Scientist: The target is an HxlR family transcriptional regulator from Bacteroidota: MATQVKLSSSNAYNLTVLAASCNVNDILKAISPRWKMQILCKISSGTSQFSRLKDLFPTLSDQILGKRLAELVTEELVIKKQVPGTVPLQTSYIATPKGMALMEIMDQLHEWGEKEW

The starting nanobody, numbered sequentially along its chain, is: QLQLVESGGGLVQAGGSLRLSCTASGFSGPMGWFRQGPGKEREFVASIEYLGLTTNYADSVKGRFTISRDNAKNTLYLQMNSLKSEDTAVYYCAAARYYRWGSYRSEEEYDYWGKGTRVTVSS

Predicted structure:
């Protein structure tokens, strides 16, 4: 016999509403850290190396750039690859399909904001 | 390896319709259609970004052509309605590796190109 736990209709509905509301707010919180989306934008545009990203954000500390890159990788917006044949071994950051989709959404949000905000 | 393979070209009478397809396995960036008519330079037709929220069309095809994509099938489409003799061309699928804040109307914004499929519109 399969074990089935069923919440009441009213209770299940409330949990669904809370999950949907929290999910959007959680997404907004995840993308709002300073520099995070700007770094993703540069990576998605072809800037792939830490040193090149650092040159584009000269007031951003190495510690914070590293933190943002780690968050982007953990959230699967960016993948981190080793560049073959380099000494010392160089790393490269590349936007994932998820990261590219987020860039399109951010562009639409930017366009909406310019027109309506 | 990203490969772009167009299909769906052929001969059609003016006023008719065709749907072009482009298989773009392993790709998730912006895509577009271009065309090159006899004795002409290749020109922009339409572009679409990954989610399909952003599309652009050349003025000459606006209202007649519809670009779409099915990311689950890795396939880009161009629905061409109300075809005119001026639409006779080789149609090329193109894909951009990098996100650019442009409109994807220029060939320089695209990194990968298919071999093309011929569309002939007869009177």
């Amino acid at each position: 016999m399969a074990t089935q736990v069923k919440l009441s209709s009213s209770n299940a509905y409330n949990l669904t509403v809370l999950a949907a509301s929290c999910n959007v707010n959680d997404i907004l919180k995840a993308i709002s850290p300073r520099w995070k989306m700007q770094i993703l934008c540069k990576i998605s545009s072809g800037t792939s190396q830490f040193s090149r990203l650092k040159d584009l954000f000269p007031t951003l500390s190495d510690q914070i750039l590293g933190k943002r890159l780690a968050e982007l990788v953990t959230e699967e917006l960016v993948i981190k690859k080793q560049v073959p044949g380099t000494v010392p071994l160089q790393t490269s950051y590349i936007a994932t399909p998820k990261g590219m989709a987020l860039m399109e959404i951010m562009d639409q949000l930017h366009e909406w904001g310019e027109k309506e905000w | 390896q990203l490969q772009l393979v167009e299909s769906g070209g052929g001969l059609v009478q003016a006023g008719g319709s065709l749907r072009l397809s482009c298989t773009a396995s392993g790709f998730s960036g912006p895509m577009g259609w271009f065309r090159q008519g006899p004795g002409k330079e290749r020109e922009f037709v339409a572009s679409i970004e990954y989610l399909g929220l952003t599309t652009n069309y050349a003025d000459s095809v606006k209202g007649r052509f519809t670009i779409s994509r099915d990311n689950a099938k890795n396939t880009l489409y161009l629905q061409m309605n109300s075809l005119k003799s001026e639409d006779t061309a080789v149609y090329y699928c193109a894909a951009a590796r990098y996100y650019r804040w442009g409109s994807y109307r220029s060939e320089e914004e695209y990194d990968y190109w298919g071999k093309g499929t011929r569309v002939t519109v007869s009177s």

All structures and effects on binding here are predictions, not measurements, and may be mistaken.

What happens with the binder changes Tyr50 to Met, Thr54 to Ala and Arg97 to Phe?

Colleague: The modelled interface deteriorates, and the mutant cannot be placed reliably. Binder Tyr50 normally rests on target Ala101, while Thr54 hydrogen bonds to target Glu104 and Gln108. Losing the ring or the threonine hydroxyl may matter, but the changes cannot be separated.

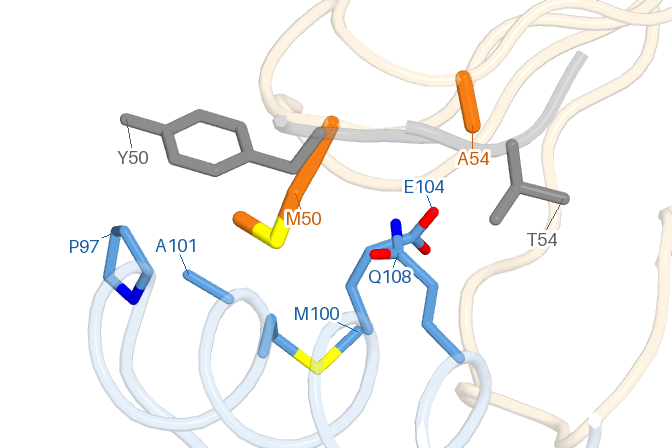
Binder Tyr50 to Met and Thr54 to Ala, with old side chains gray, new ones orange, and target residues including Ala101, Glu104 and Gln108 blue. Dashes in these pictures mark polar contacts in a single prediction; the description keeps to bonds found in a majority of the models.

Scientist: From the start again, what about Ser28 to Gln, Glu49 to Asn and Tyr98 to Asp?

Colleague: These make the modelled interface deteriorate, leaving no dependable pose. Originally, binder Ser28 touches target Pro97, Glu49 sits near the target's acidic Glu104 and Asp107, and Tyr98 covers target Ser45 and Gly46. Asparagine should ease the charge repulsion, but perhaps losing the tyrosine ring costs more.

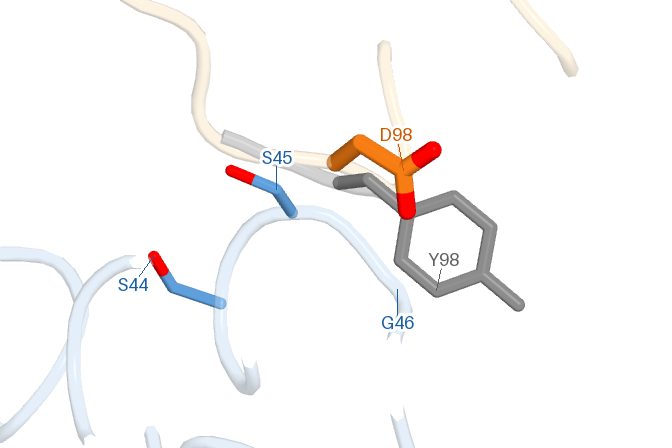
Binder Tyr98 to Asp, laid onto the earlier pose beside target Ser44, Ser45 and Gly46.

Scientist: And Trp101 to Arg alone?

Colleague: The modelled interface deteriorates. Binder Trp101, in CDR3, lies against target Cys41 and Asp107. Arginine could in principle pair with the aspartate, but no clear pose emerges, suggesting that this design depends on the broad tryptophan ring.

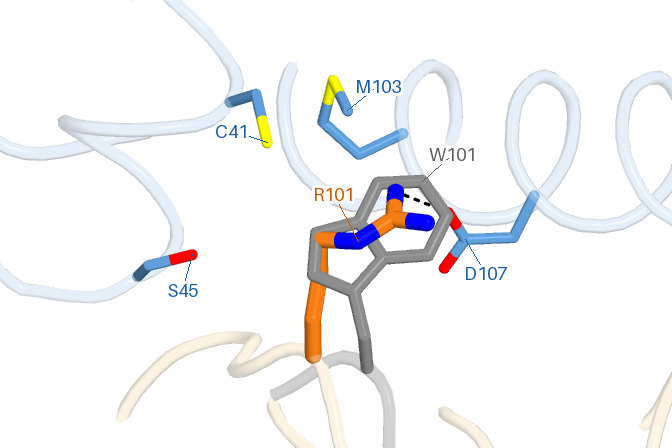
Binder Trp101 to Arg near target Cys41, Met103 and Asp107.

Scientist: How do Arg97 to Gln and Tyr99 to Ile fare?

Colleague: The modelled interface improves, making this the best design so far. Binder Ile99 keeps the backbone hydrogen bonds to target Ser44 and Ser45 and the packing against Ser44, Met100 and Met103, where the methionines suit a hydrophobic side chain. The bond to target Asp107 goes, while binder Trp101 gains one to target Ser45. Binder residue 97 only grazes target Met100 either way. Which change helps is unclear, and both carry forward.

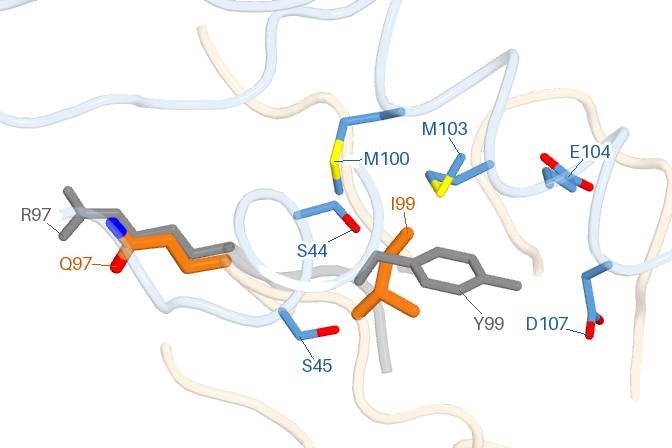
Binder Tyr99 to Ile and Arg97 to Gln near target Ser44, Met100, Met103 and Asp107.

Scientist: On that design, what do Arg100 to Tyr and Ser103 to Gly do?

Colleague: The modelled interface deteriorates sharply, and the binder's placement becomes uncertain. Neither original binder residue has a stable contact with the target, so the contacts don't explain this.

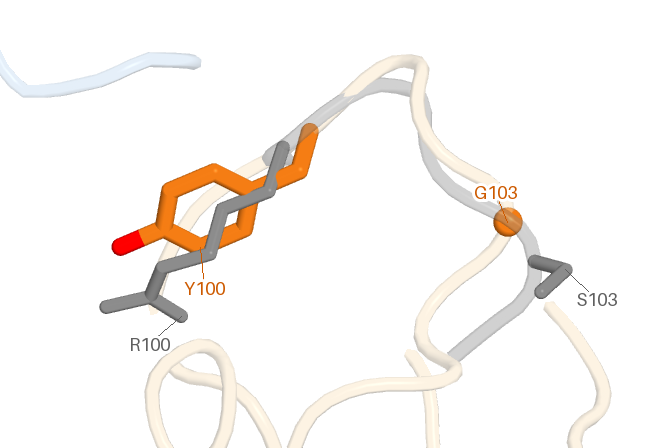
Binder Arg100 to Tyr and Ser103 to Gly, with no target residue close enough to draw.

Scientist: What about Gly29 to Trp, Leu51 to Trp and Trp101 to His?

Colleague: There is a large deterioration in the modelled interface, with no trustworthy pose. Binder Leu51 normally fits against target Ala101, Glu104 and Ile105, and Gly29 brushes target Met100. Tryptophans may crowd these spots, while histidine offers less surface than binder Trp101 to target Cys41, Met103 and Asp107.

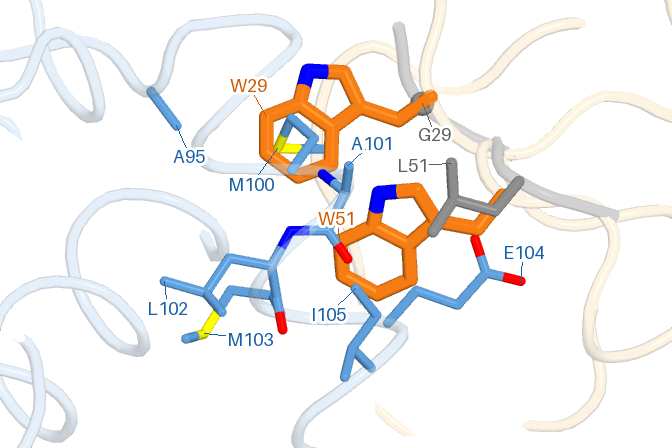
Binder Leu51 to Trp and Gly29 to Trp, laid onto the earlier pose near target Met100, Ala101, Glu104 and Ile105.

Scientist: Suppose the changes are Tyr50 to Asn and Gly52 to Lys?

Colleague: Then the modelled interface deteriorates badly, and the pose is unresolved. Both sit in the binder's CDR2, where Tyr50 makes a backbone hydrogen bond to target Glu104 and Gly52 lightly touches that glutamate. Lysine looks complementary, but replacing glycine may distort the turn, and asparagine gives up the ring against target Ala101.

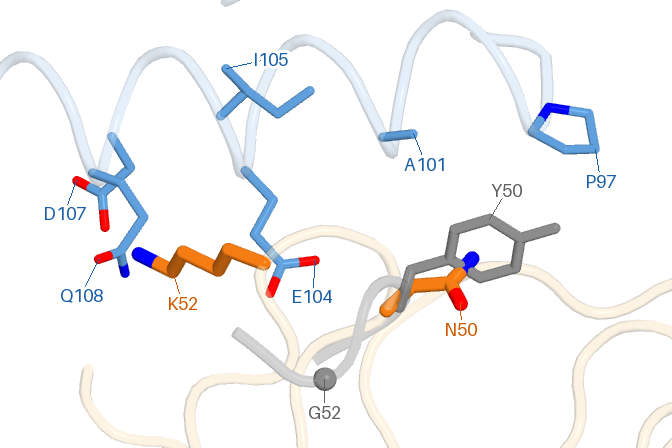
Binder Tyr50 to Asn and Gly52 to Lys, laid onto the earlier pose near target Ala101 and Glu104.

Scientist: What does Arg100 to Tyr do by itself?

Colleague: It makes the modelled interface deteriorate sharply, again without a reliable pose. So this change is harmful here even with binder Ser103 intact. The arginine has no lasting target contact, leaving the cause unexplained.

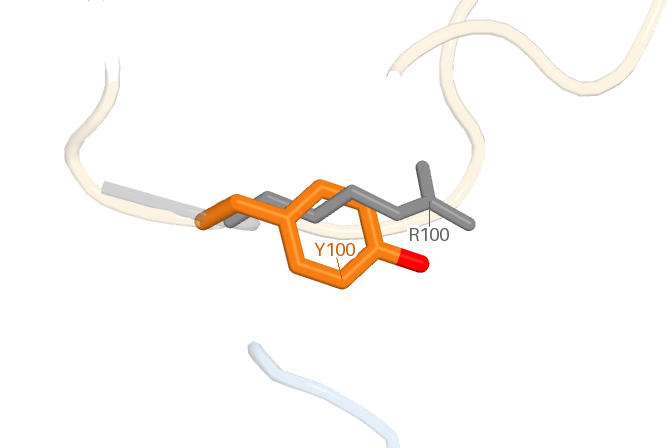
Binder Arg100 to Tyr, laid onto the earlier pose, with no target residue close enough to draw.

Scientist: How about Tyr50 to Glu, Tyr98 to Leu and Trp101 to Ser?

Colleague: The modelled interface deteriorates greatly, and no placement is convincing. The binder loses rings that meet target Ala101, Ser45 and Gly46, and the patch around Cys41. The new glutamate may also be repelled by target Glu104.

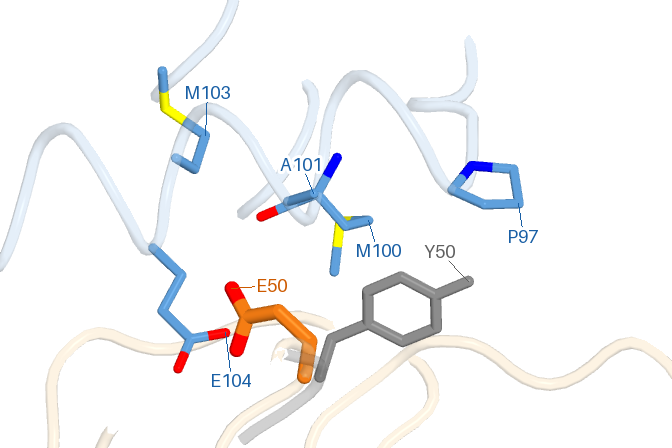
Binder Tyr50 to Glu, laid onto the earlier pose near target Pro97, Ala101 and Glu104.

Scientist: And Gly52 to Ala with Leu53 to Arg?

Colleague: With that pair the modelled interface deteriorates severely. Binder Leu53 normally lies along target Glu104 and Gln108, with a backbone hydrogen bond to the glutamate. The mutant has no settled pose, hinting that this turn's shape matters more than added positive charge.

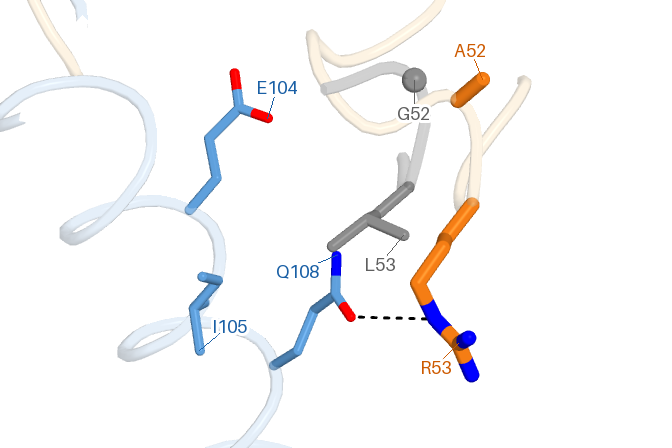
Binder Leu53 to Arg and Gly52 to Ala near target Glu104, Ile105 and Gln108.

Scientist: What comes of Tyr50 to Phe and Leu53 to Pro?

Colleague: A steep deterioration of the modelled interface, with the pose left uncertain. Both original binder residues make backbone hydrogen bonds to target Glu104. Phenylalanine only removes a hydroxyl, whereas proline lacks the backbone NH and restricts the turn. Proline is the likelier cause, though it isn't tested alone.

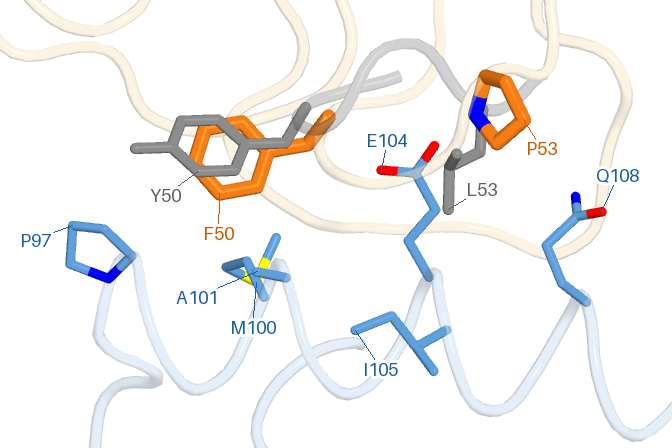
Binder Tyr50 to Phe and Leu53 to Pro, laid onto the earlier pose near target Ala101, Glu104 and Gln108.

Scientist: What about Glu49 to Lys with Ile99 to Tyr?

Colleague: The modelled interface improves, and both changes enter the best design so far. Binder Glu49 puts a negative charge beside target Glu104, whereas Lys49 keeps that packing and forms a salt bridge with target Asp107, which plausibly suits this acidic patch. The restored binder Tyr99 hydrogen bonds to target Asp107 and lies against Met103 and Glu104, although binder Trp101 loses its bond to target Ser45. Neither change can take sole credit.

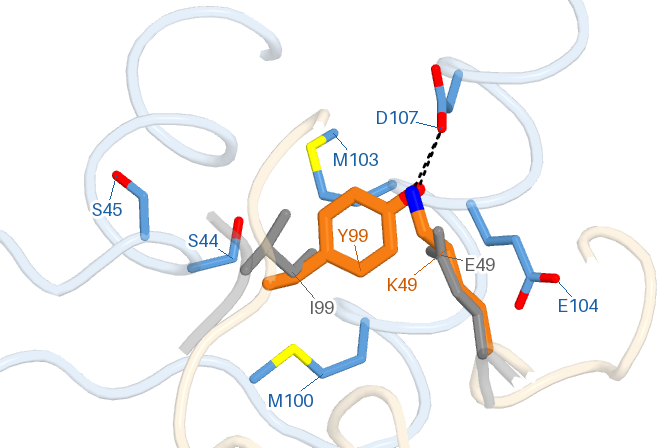
Binder Ile99 to Tyr and Glu49 to Lys near target Ser44, Met103, Glu104 and Asp107.

Scientist: From there, how do Ser28 to Phe and Leu53 to His fare?

Colleague: The modelled interface deteriorates. Binder Phe28 still touches target Pro97 but loses serine's contact with Met100. Binder His53 keeps neither leucine's packing nor its backbone bond to target Glu104. Binder Thr54 also loses its backbone bond to that glutamate, and Trp101 leaves target Cys41, suggesting that the disturbance spreads.

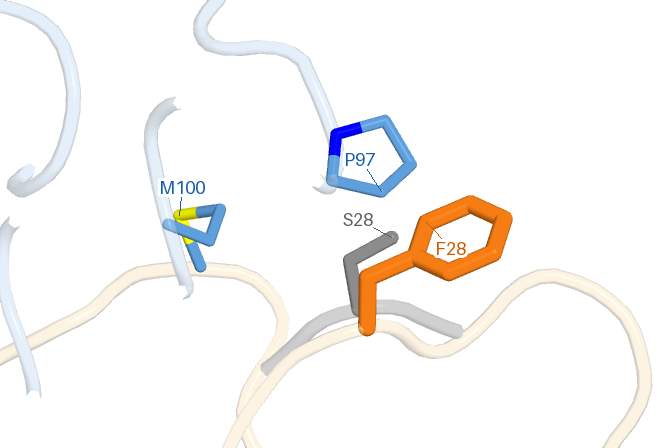
Binder Ser28 to Phe near target Pro97 and Met100.

Scientist: What happens with Arg100 to Tyr, Trp101 to Arg and Glu109 to Leu?

Colleague: Together they improve the modelled interface, giving the best design so far. Binder Tyr100 rests on target Ser45, which the arginine only skimmed, and hydrogen bonds to its backbone. Binder Arg101 gives up target Cys41, stays against Asp107 and His110, and takes over the Asp107 salt bridge from binder Lys49. Binder Tyr99 packs more broadly, while residue 109 has no stable target contact before or after.

The changes at binder positions 100 and 101 each hurt alone in earlier designs. Their value therefore seems to depend on context, perhaps on each other or on binder Lys49.

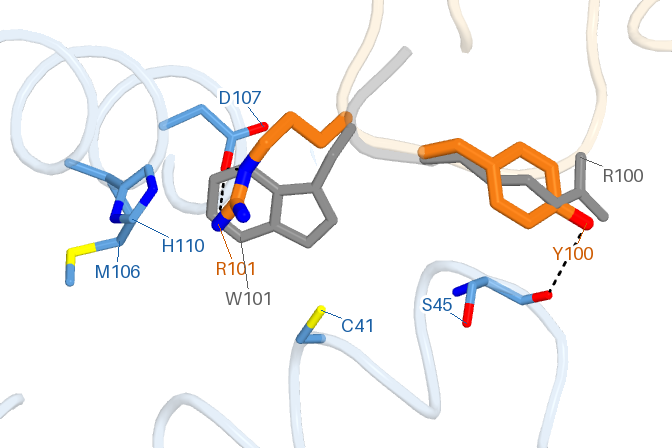
Binder Trp101 to Arg and Arg100 to Tyr near target Cys41, Ser45, Asp107 and His110.

Scientist: Keeping those, what about Tyr50 to Asp, Leu53 to Glu and Thr54 to Val?

Colleague: The modelled interface deteriorates drastically, with no credible pose. The new acids would face target Glu104, so repulsion is a reasonable guess. The binder also loses the ring against target Pro97 and Ala101, and valine cannot reproduce threonine's hydrogen bond to target Gln108.

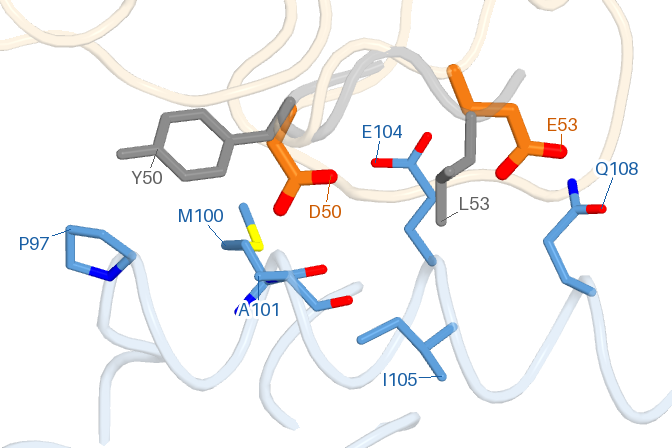
Binder Tyr50 to Asp and Leu53 to Glu, laid onto the earlier pose near target Ala101, Glu104 and Gln108.

Scientist: And Tyr99 to Ala alone?

Colleague: That causes a large deterioration of the modelled interface. Binder Ala99 keeps the backbone bond to target Ser44 and touches Met100, but loses the packing against Ser44, Met103, Glu104 and Asp107, along with the hydrogen bond to Asp107. Binder Lys49 regains its salt bridge, which doesn't compensate. Since isoleucine serves in an earlier design, bulk probably matters more here than the hydroxyl.

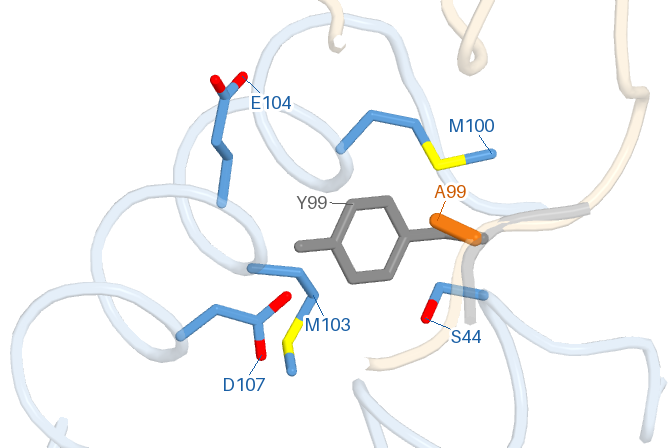
Binder Tyr99 to Ala near target Ser44, Met100, Met103, Glu104 and Asp107.

Scientist: What does Ser28 to Ala do?

Colleague: The modelled interface improves, and this mutant becomes the best design so far. Binder Ser28 touches target Pro97, whereas alanine has no persistent contact. Instead, binder Phe27 settles against target Pro97 and Met100, and binder Gly52 gains a backbone bond to target Glu104, while binder Tyr99 releases Met100. The benefit seems indirect, perhaps through a CDR1 shift that brings the phenyl ring onto a hydrophobic patch.

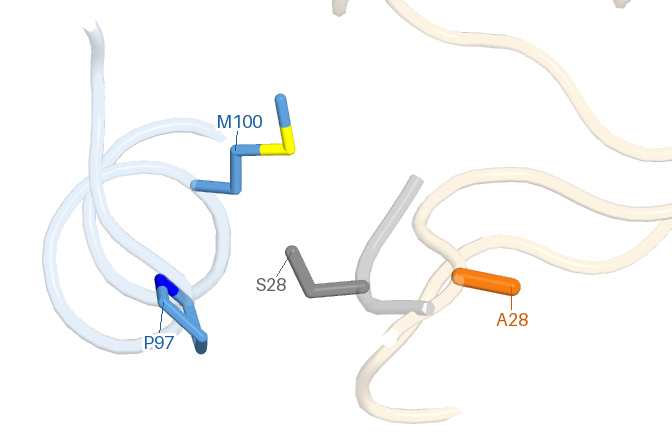
Binder Ser28 to Ala near target Pro97 and Met100.

Scientist: How about Tyr99 to Arg with Arg101 to Gln?

Colleague: The modelled interface deteriorates heavily. Both new side chains hardly reach the target, so the tyrosine's packing and hydrogen bonds disappear, as does the salt bridge from binder Arg101. Binder Phe27 and Gly52 lose their new contacts too. Binder Ala28 now meets target Pro97 and Met100, and binder Lys49 pairs with target Asp107, but these evidently fall short.

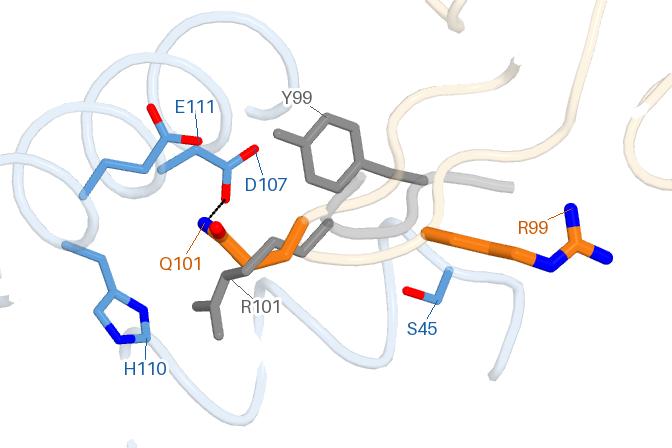
Binder Tyr99 to Arg and Arg101 to Gln, with the old binder laid onto the new pose near target Ser45, Asp107, His110 and Glu111.

Scientist: Which design is best overall?

Colleague: The one carrying Ser28 to Ala, Glu49 to Lys, Arg97 to Gln, Arg100 to Tyr, Trp101 to Arg and Glu109 to Leu. Its modelled interface is confidently placed and greatly improved over the start.

Its sequence is: QLQLVESGGGLVQAGGSLRLSCTASGFAGPMGWFRQGPGKEREFVASIKYLGLTTNYADSVKGRFTISRDNAKNTLYLQMNSLKSEDTAVYYCAAAQYYYRGSYRSEELYDYWGKGTRVTVSS

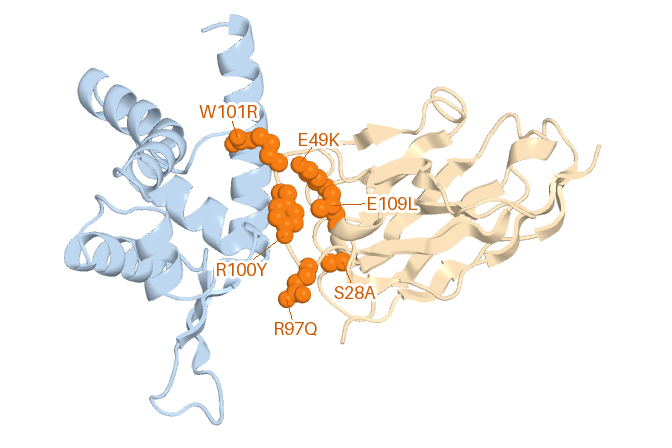
The final complex, with the target pale blue, the binder pale orange, and side chains that differ from the start as orange spheres.

Scientist: So what does this target want from a binder?

Colleague: The predictions favor a CDR2 turn, binder residues 50 to 54, that surrounds target Glu104 with backbone hydrogen bonds. Its leucines at 51 and 53 lie against the helix, and its Thr54 bonds to target Gln108. In CDR3 they favor a bulky residue at 99 against target Met103, tyrosines at 98 and 100 around target Ser45, and, in that company, Arg101 paired with target Asp107. Binder Lys49 appears to suit the acidic surface, and a small residue at 28 seems to let binder Phe27 cover target Pro97 and Met100.

They disfavor shrinking binder residue 99 to alanine, or introducing Tyr100 or Arg101 without their supporting context. Judging from combined changes, they also argue against acids, proline or extra bulk in the CDR2 turn.